User: A lone tryptophan sits among other aromatic residues at the binding site of my target, an RNA polymerase sigma factor. What makes a minibinder suit this surface?

Target: MTDKSLCDEIYFNEFYTTHIQSASNFAYYKSGDKNTALDLAQEAFIKIWENCSKIDFTKAKSYLFTVVNNLFLNKVKHEKVVFEYAKSSPYLDVNNQSPEYLLEEEEFKLKLKKAIEDLTEGEREVFLMNRIDGKKYREIAEILAISQKAVEKRMSLALKKLRTKIDGI

Starting binder: MKTIKEKQIEKKKKVIKNAIKIAKENGLDEAAQKKVIRQNLILLDIINEIFLSDEFFKERLKKIKKRKKQ

Computed backbone of the complex, before any changes:
């Protein structure tokens, strides 16, 4: 009989190393920003550690993603639109990136990155979970706690926007 | 426990397999299928920019464990 707890450093360390990358990816799908994603994932694991006695070990993964989502929503509520414009403005524009290298793949990568960043958070997370994580729409609906119809709608909108910029996506 | 490189290879294989599935479901010819595969691999490269060294995560893990539990 095994009694696993996130308050045990051995089990917490295993939980962290197992899930830190997927939690960071999930936060990136929502935020579109690397540093924000790493900070949100870190804060989520801090909350789990601090509240470890209250967390059922068998539901810890699901709880982790819930915490990441809630931290993201709280961050959006408290951030001003002006800051978002300054952060997402034309620095990512092709004009500022090294076109002098003439690398077809790097130019496409920048174009795709911009297209992904221009999606809404809901569109971006559904698209990336499906394409990169291979999650089916039903699985995405469960993870995000929304209906499968909502997932389908978000995916449809994401594809419509992406296909205006990226042929064959 | 798998290494970072082993996890990346497994993820790349899953992305390729999923891209082939999507292409087949949409009736794409071989040239269009290769295009979807390439695009999804480039997308994976974008996401992988947040991959950090094991040492980076080890340091962040140590900082978490210094915090007081409730």
């Amino acid at each position: 009989m095994t009694d696993k707890s996130l308050c045990d450093e051995i089990y917490f360390n295993e939980f962290y190393t197992t899930h830190i990358q997927s939690a960071s990816n999930f936060a990136y799908y929502k935020s579109g920003d690397k540093n924000t994603a790493l900070d949100l994932a870190q804060e989520a694991f801090i909350k789990i550690w601090e509240n470890c006695s209250k967390i059922d070990f068998t539901k810890a993964k699901s709880y982790l993603f819930t915490v990441v989502n809630n931290l993201f929503l709280n961050k959006v509520k408290h951030e001003k639109v002006v800051f978002e414009y300054a952060k997402s403005s034309p620095y990512l524009d092709v004009n500022n990136q090294s076109p002098e290298y003439l690398l077809e793949e790097e130019e496409f990568k920048l174009k795709l990155k911009k297209a992904i960043e221009d999606l809404t958070e809901g569109e971006r997370e559904v698209f990336l979970m499906n394409r990169i994580d291979g999650k089916k729409y039903r699985e995405i609906a469960e993870i995000l706690a929304i209906s499968q119809k909502a997932v389908e709608k978000r995916m449809s909108l994401a594809l419509k926007k992406l296909r205006t910029k990226i042929d064959g996506i | 426990m798998k290494t970072i490189k082993e996890k990346q290879i497994e993820k790349k294989k899953k992305v390729i397999k999923n891209a082939i599935k999507i292409a087949k479901e949409n009736g794409l010819d071989e040239a269009a299928q290769k295009k979807v595969i390439r695009q999804n691999l480039i997308l994976l490269d974008i996401i992988n920019e947040i991959f950090l060294s094991d040492e980076f995560f080890k340091e962040r893990l140590k900082k978490i464990k210094k915090r007081k539990k409730q």

Model: All structures and binding outcomes here are computed predictions, with nothing measured in an assay. Binder helix 3 lies against that tryptophan, target W49, and nearby F12 and Y16. Helix 2 covers target F108, L112 and Y28, while helix 1 meets target N130 to D133.

User: What does N18L do in binder helix 1?

Model: It scores below the starting design, which remains the incumbent. Binder N18 hydrogen-bonds to the backbone of target N130 and R131. Leucine rests against R131 but cannot make those bonds, which probably explains the drop.

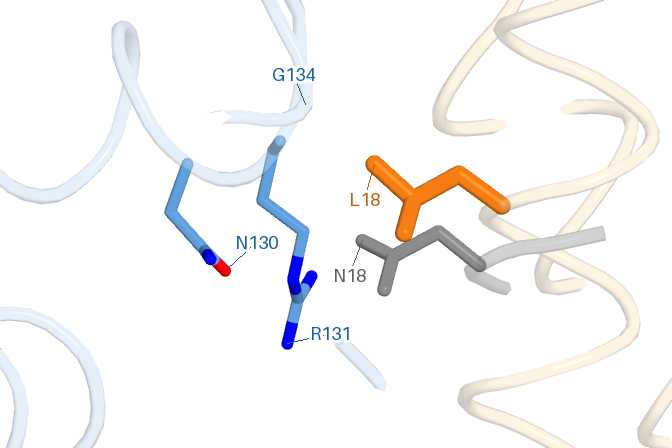
N18L near target N130, R131 and G134, with the old side chain gray, the new one orange and target residues blue. Only one of the repeated predictions is pictured each time, with dashes for its possible hydrogen bonds; only those that persist from model to model count as bonds in the text.

User: And Q39R, in helix 2?

Model: Predicted affinity is higher, so this mutant becomes the incumbent. Arginine keeps glutamine's contact with target F108 and its hydrogen bond to the D167 backbone, and also reaches target I169. The longer side chain may help, as may a new bond between binder N40 and target R131.

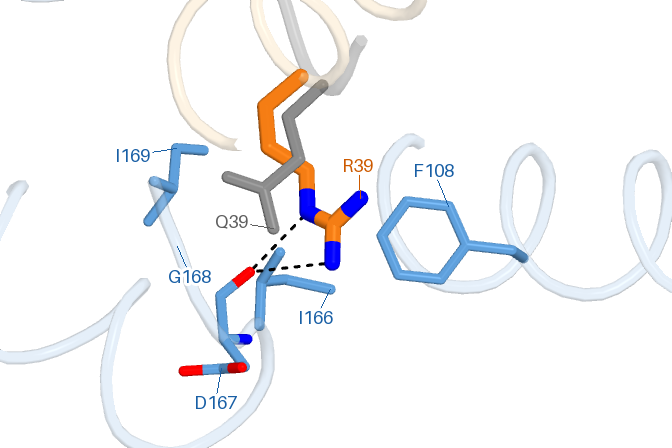
Q39R with target F108 and I166 to I169.

User: How does L61E fare in helix 3?

Model: It scores below the incumbent. Leucine touches target F12, N13 and Y16, whereas glutamate loses F12. A charge is probably a poor fit beside these aromatic rings.

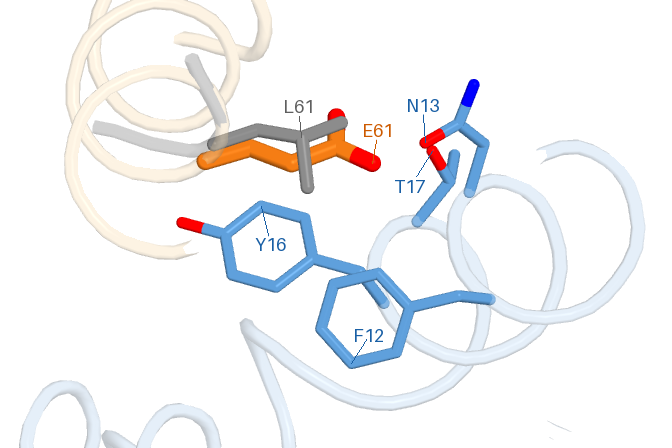
L61E beside target F12, N13 and Y16.

User: What about I22N+I64T, in helices 1 and 3?

Model: The pair lowers predicted affinity. Binder I64 nestles among target F12, Y16, Q42, F45, I46 and W49, and the smaller, polar threonine retains only F12, F45 and I46. Asparagine at 22 nearly loses contact with target R131. Either loss could be responsible.

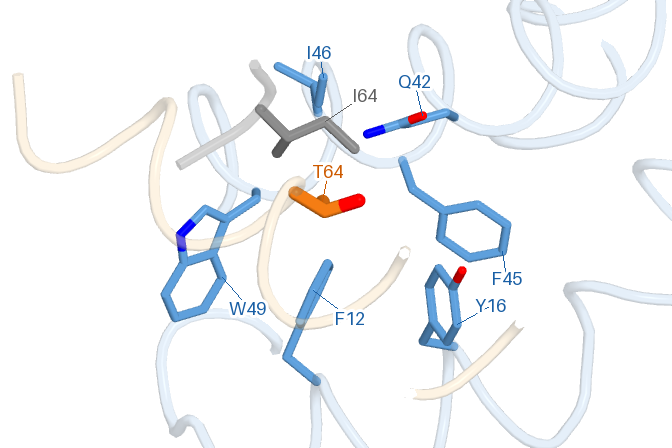
I64T among target F12, Y16, F45, I46 and W49.

User: And I22H alone?

Model: This scores below the incumbent too. Histidine only grazes target R131, where isoleucine sits against it, and binder N18 loses its bond to the R131 backbone, as in the previous mutant. Isoleucine may help seat this part of helix 1.

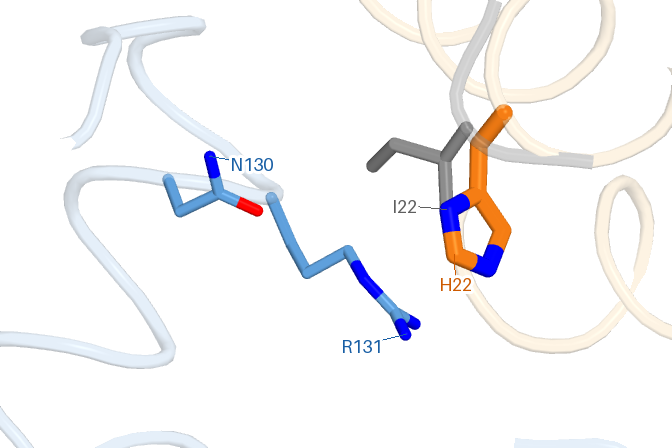
I22H near target N130 and R131.

User: What happens with I50E, at the end of helix 2?

Model: Predicted affinity is about unchanged, and the incumbent stays. Isoleucine lies against target Y28 and K34, while glutamate finds no lasting partner. Other contacts shift both ways, without clearly explaining the tolerance.

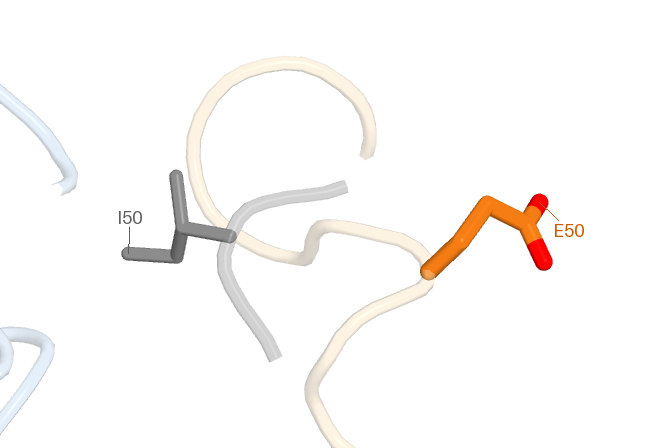
I50E, with the old binder laid onto the new pose and no target residue close enough to draw.

User: How about K7Q, in helix 1?

Model: It scores above the incumbent and is carried forward with Q39R. Lysine hardly reaches target T17, but glutamine hydrogen-bonds to its backbone, plausibly anchoring the start of the helix. Binder R60 also gains a bond to target Q42, although binder N40 loses its bond to target R131.

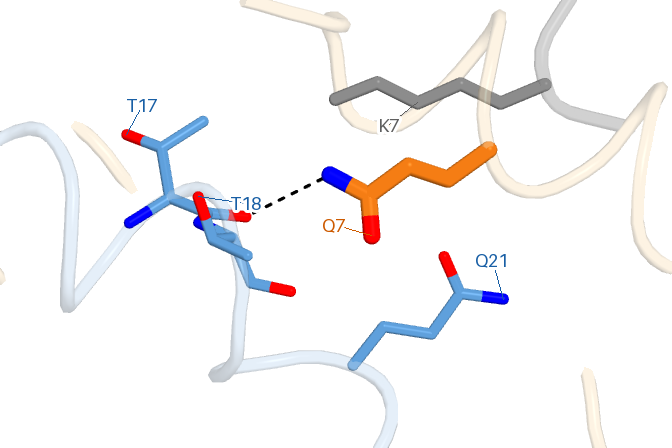
K7Q with target T17, T18 and Q21.

User: What does F51Q do in the loop after helix 2?

Model: It scores about level with the incumbent and is not kept. Phenylalanine covers target Q21, S24 and N25, and glutamine holds no stable contact. The ring may gain little from such polar partners, or new bonds, including binder Q8 to target Q21, may compensate.

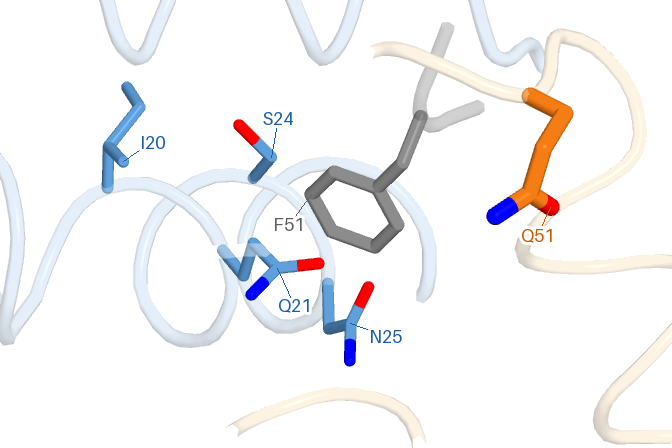
F51Q near target Q21, S24 and N25.

User: And Q7L+F51K?

Model: Predicted affinity is lower. Leucine trades the hydrogen bond to target T17 for packing against T17 and T18, while lysine gives up the phenylalanine's contacts. Since F51Q is tolerated, the lost bond is a reasonable suspect, but the new charge could also matter.

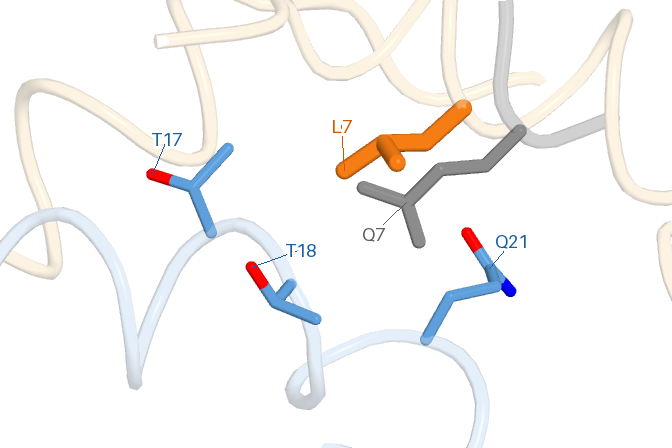
Q7L beside target T17, T18 and Q21.

User: What comes of V36L+I50M, both in helix 2?

Model: This mutant scores above the incumbent and replaces it, retaining K7Q and Q39R. Valine merely brushes target G168, whereas leucine reaches I169. Methionine keeps isoleucine's contacts with target Y28, K34 and L38 and adds S24 and N25. Longer hydrophobic side chains seem to fill space better here, though neither substitution can be credited alone.

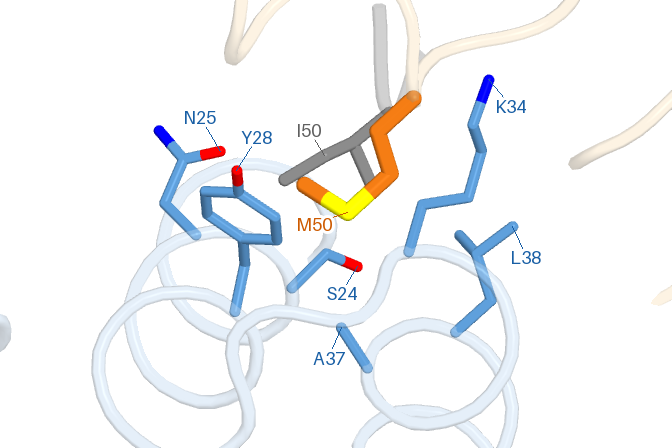
I50M among target S24, N25, Y28, K34 and L38.

User: How does I46V+F51Q compare, in helix 2 and the following loop?

Model: Predicted affinity is far lower. Binder I46 sits against target K109, L112 and K113, and the shorter valine loses L112. Glutamine at 51 hydrogen-bonds to target Q21 but leaves S24 and N25. F51Q alone is neutral in an earlier incumbent, which points toward the lost hydrophobic contact at 46, although the combination may be what hurts.

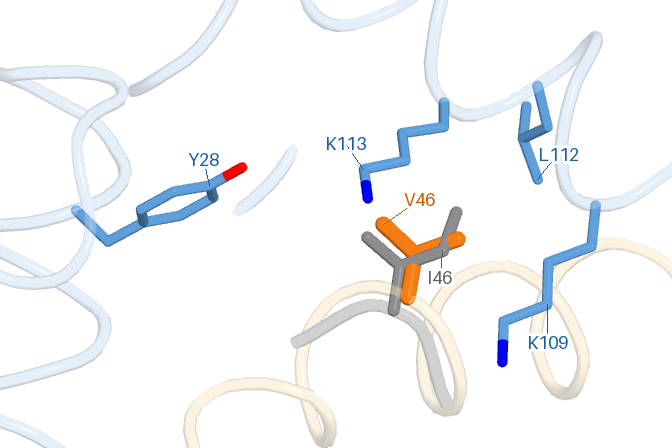
I46V with target Y28, K109, L112 and K113.

User: What about R60V+L61A, in helix 3?

Model: It scores below the incumbent. Valine touches target Y16 and Q42 but forfeits arginine's salt bridge to D39 and its hydrogen bonds to L38 and Q42. Alanine keeps target Y16 while losing F12 and N13. Polar and hydrophobic contacts disappear together, so their effects cannot be separated.

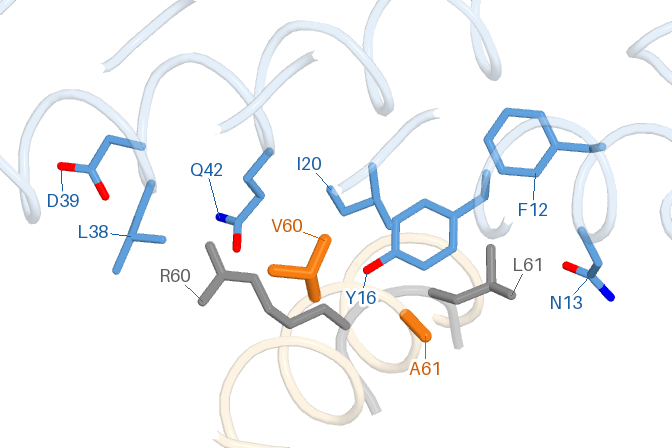
R60V+L61A near target F12, N13, Y16, L38, D39 and Q42.

User: And K11Q+L44D, in helices 1 and 2?

Model: Predicted affinity is much the same, so the incumbent stands. Position 11 loses its salt bridge to target D133 and its bond to the I132 backbone, but glutamine bonds to target Q21 and N25 instead. Aspartate at 44 largely loses leucine's contact with target I132. The new bonds may offset these losses.

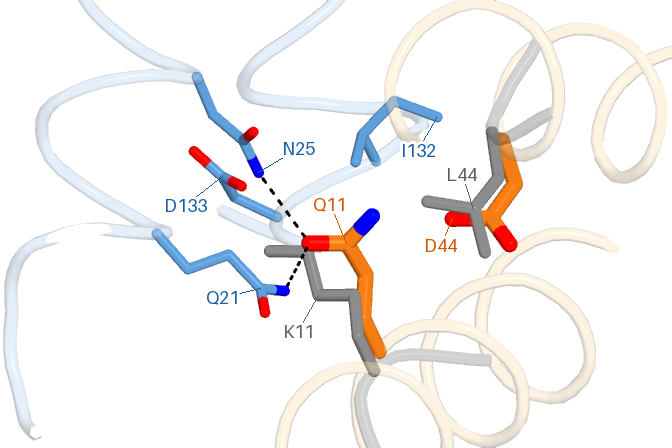
K11Q+L44D with target Q21, N25, I132 and D133.

User: What does K2Y do at the binder's N terminus?

Model: It roughly ties with the incumbent and is not carried forward. Both lysine and tyrosine only skim target T17, so the position probably contributes little.

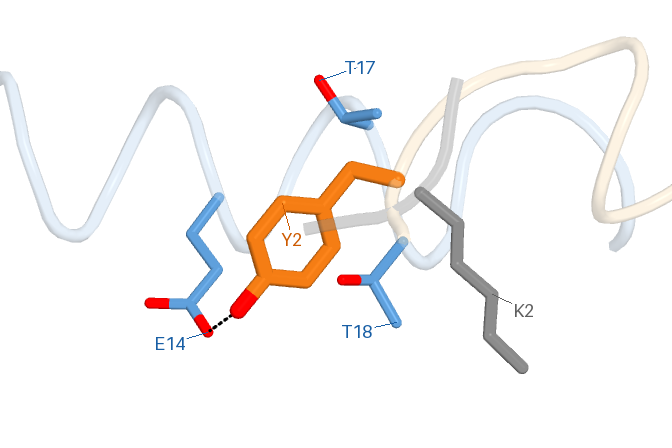
K2Y near target E14, T17 and T18.

User: How does Q7M+L61S fare?

Model: This pair scores below the incumbent. Methionine touches target T18 but loses the bond to T17. Serine hydrogen-bonds to target N13 and keeps Y16, yet loses F12. Both losses echo earlier mutants at these positions, and either could contribute.

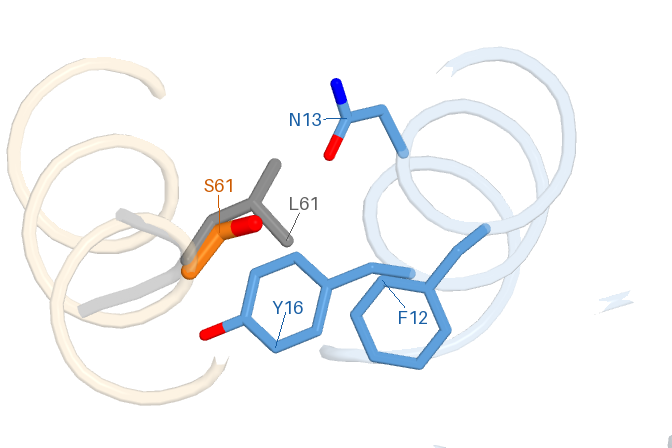
L61S beside target F12, N13 and Y16.

User: And I42A, in helix 2?

Model: Predicted affinity hardly moves, and the incumbent stays. Isoleucine lies against target F108, K109 and L112, while alanine scarcely reaches that patch. A new salt bridge from binder D45 to target K109 might compensate, but binder E49 loses its own to K109, so the contacts leave this unexplained.

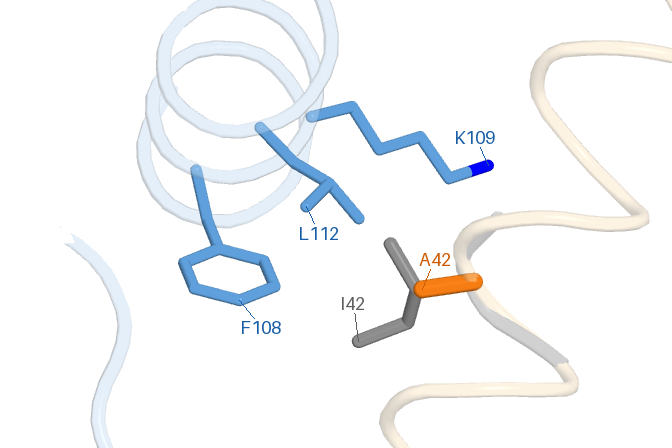
I42A with target F108, K109 and L112.

User: Which design is best overall?

Model: The one carrying K7Q+V36L+Q39R+I50M scores far above the start, and its interface is predicted with confidence.

Its sequence: MKTIKEQQIEKKKKVIKNAIKIAKENGLDEAAQKKLIRRNLILLDIINEMFLSDEFFKERLKKIKKRKKQ

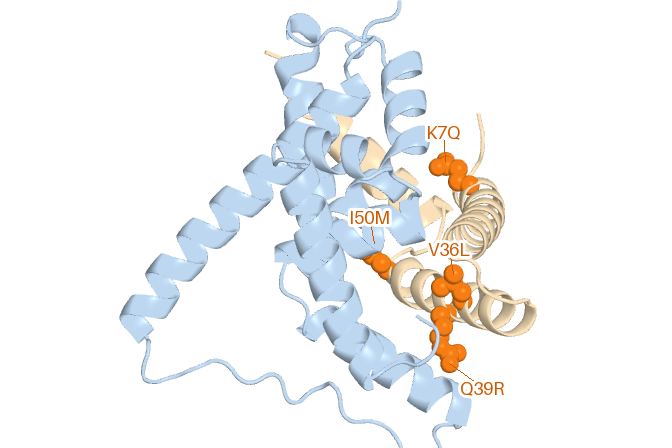
The whole final complex, with the target pale blue, the binder pale orange and side chains that differ from the start as orange spheres.

User: So what does this target want from a binder?

Model: The predictions favor sizeable hydrophobic side chains at binder positions 61 and 64, against the aromatic patch of target F12, Y16 and W49, and isoleucine at binder 46, against target L112. They also favor binder I22, and L36 together with M50. The evidence for 36, 46, 64 and methionine at 50 comes from paired substitutions.

Around that packing, they favor polar side chains that reach the target backbone: binder Q7 to target T17, binder N18 to target N130 and R131, and binder R39 to target D167. Binder R60, paired with target D39, also looks worth keeping.

Binder positions 2, 11, 42, 44, 50 and 51 tolerate at least some change, so a modelled contact is not always an important one. The predictions argue against shrinking binder 46, putting small or polar residues at 61 or 64, and replacing the hydrogen-bonding side chains at 7 and 18 with hydrophobic ones.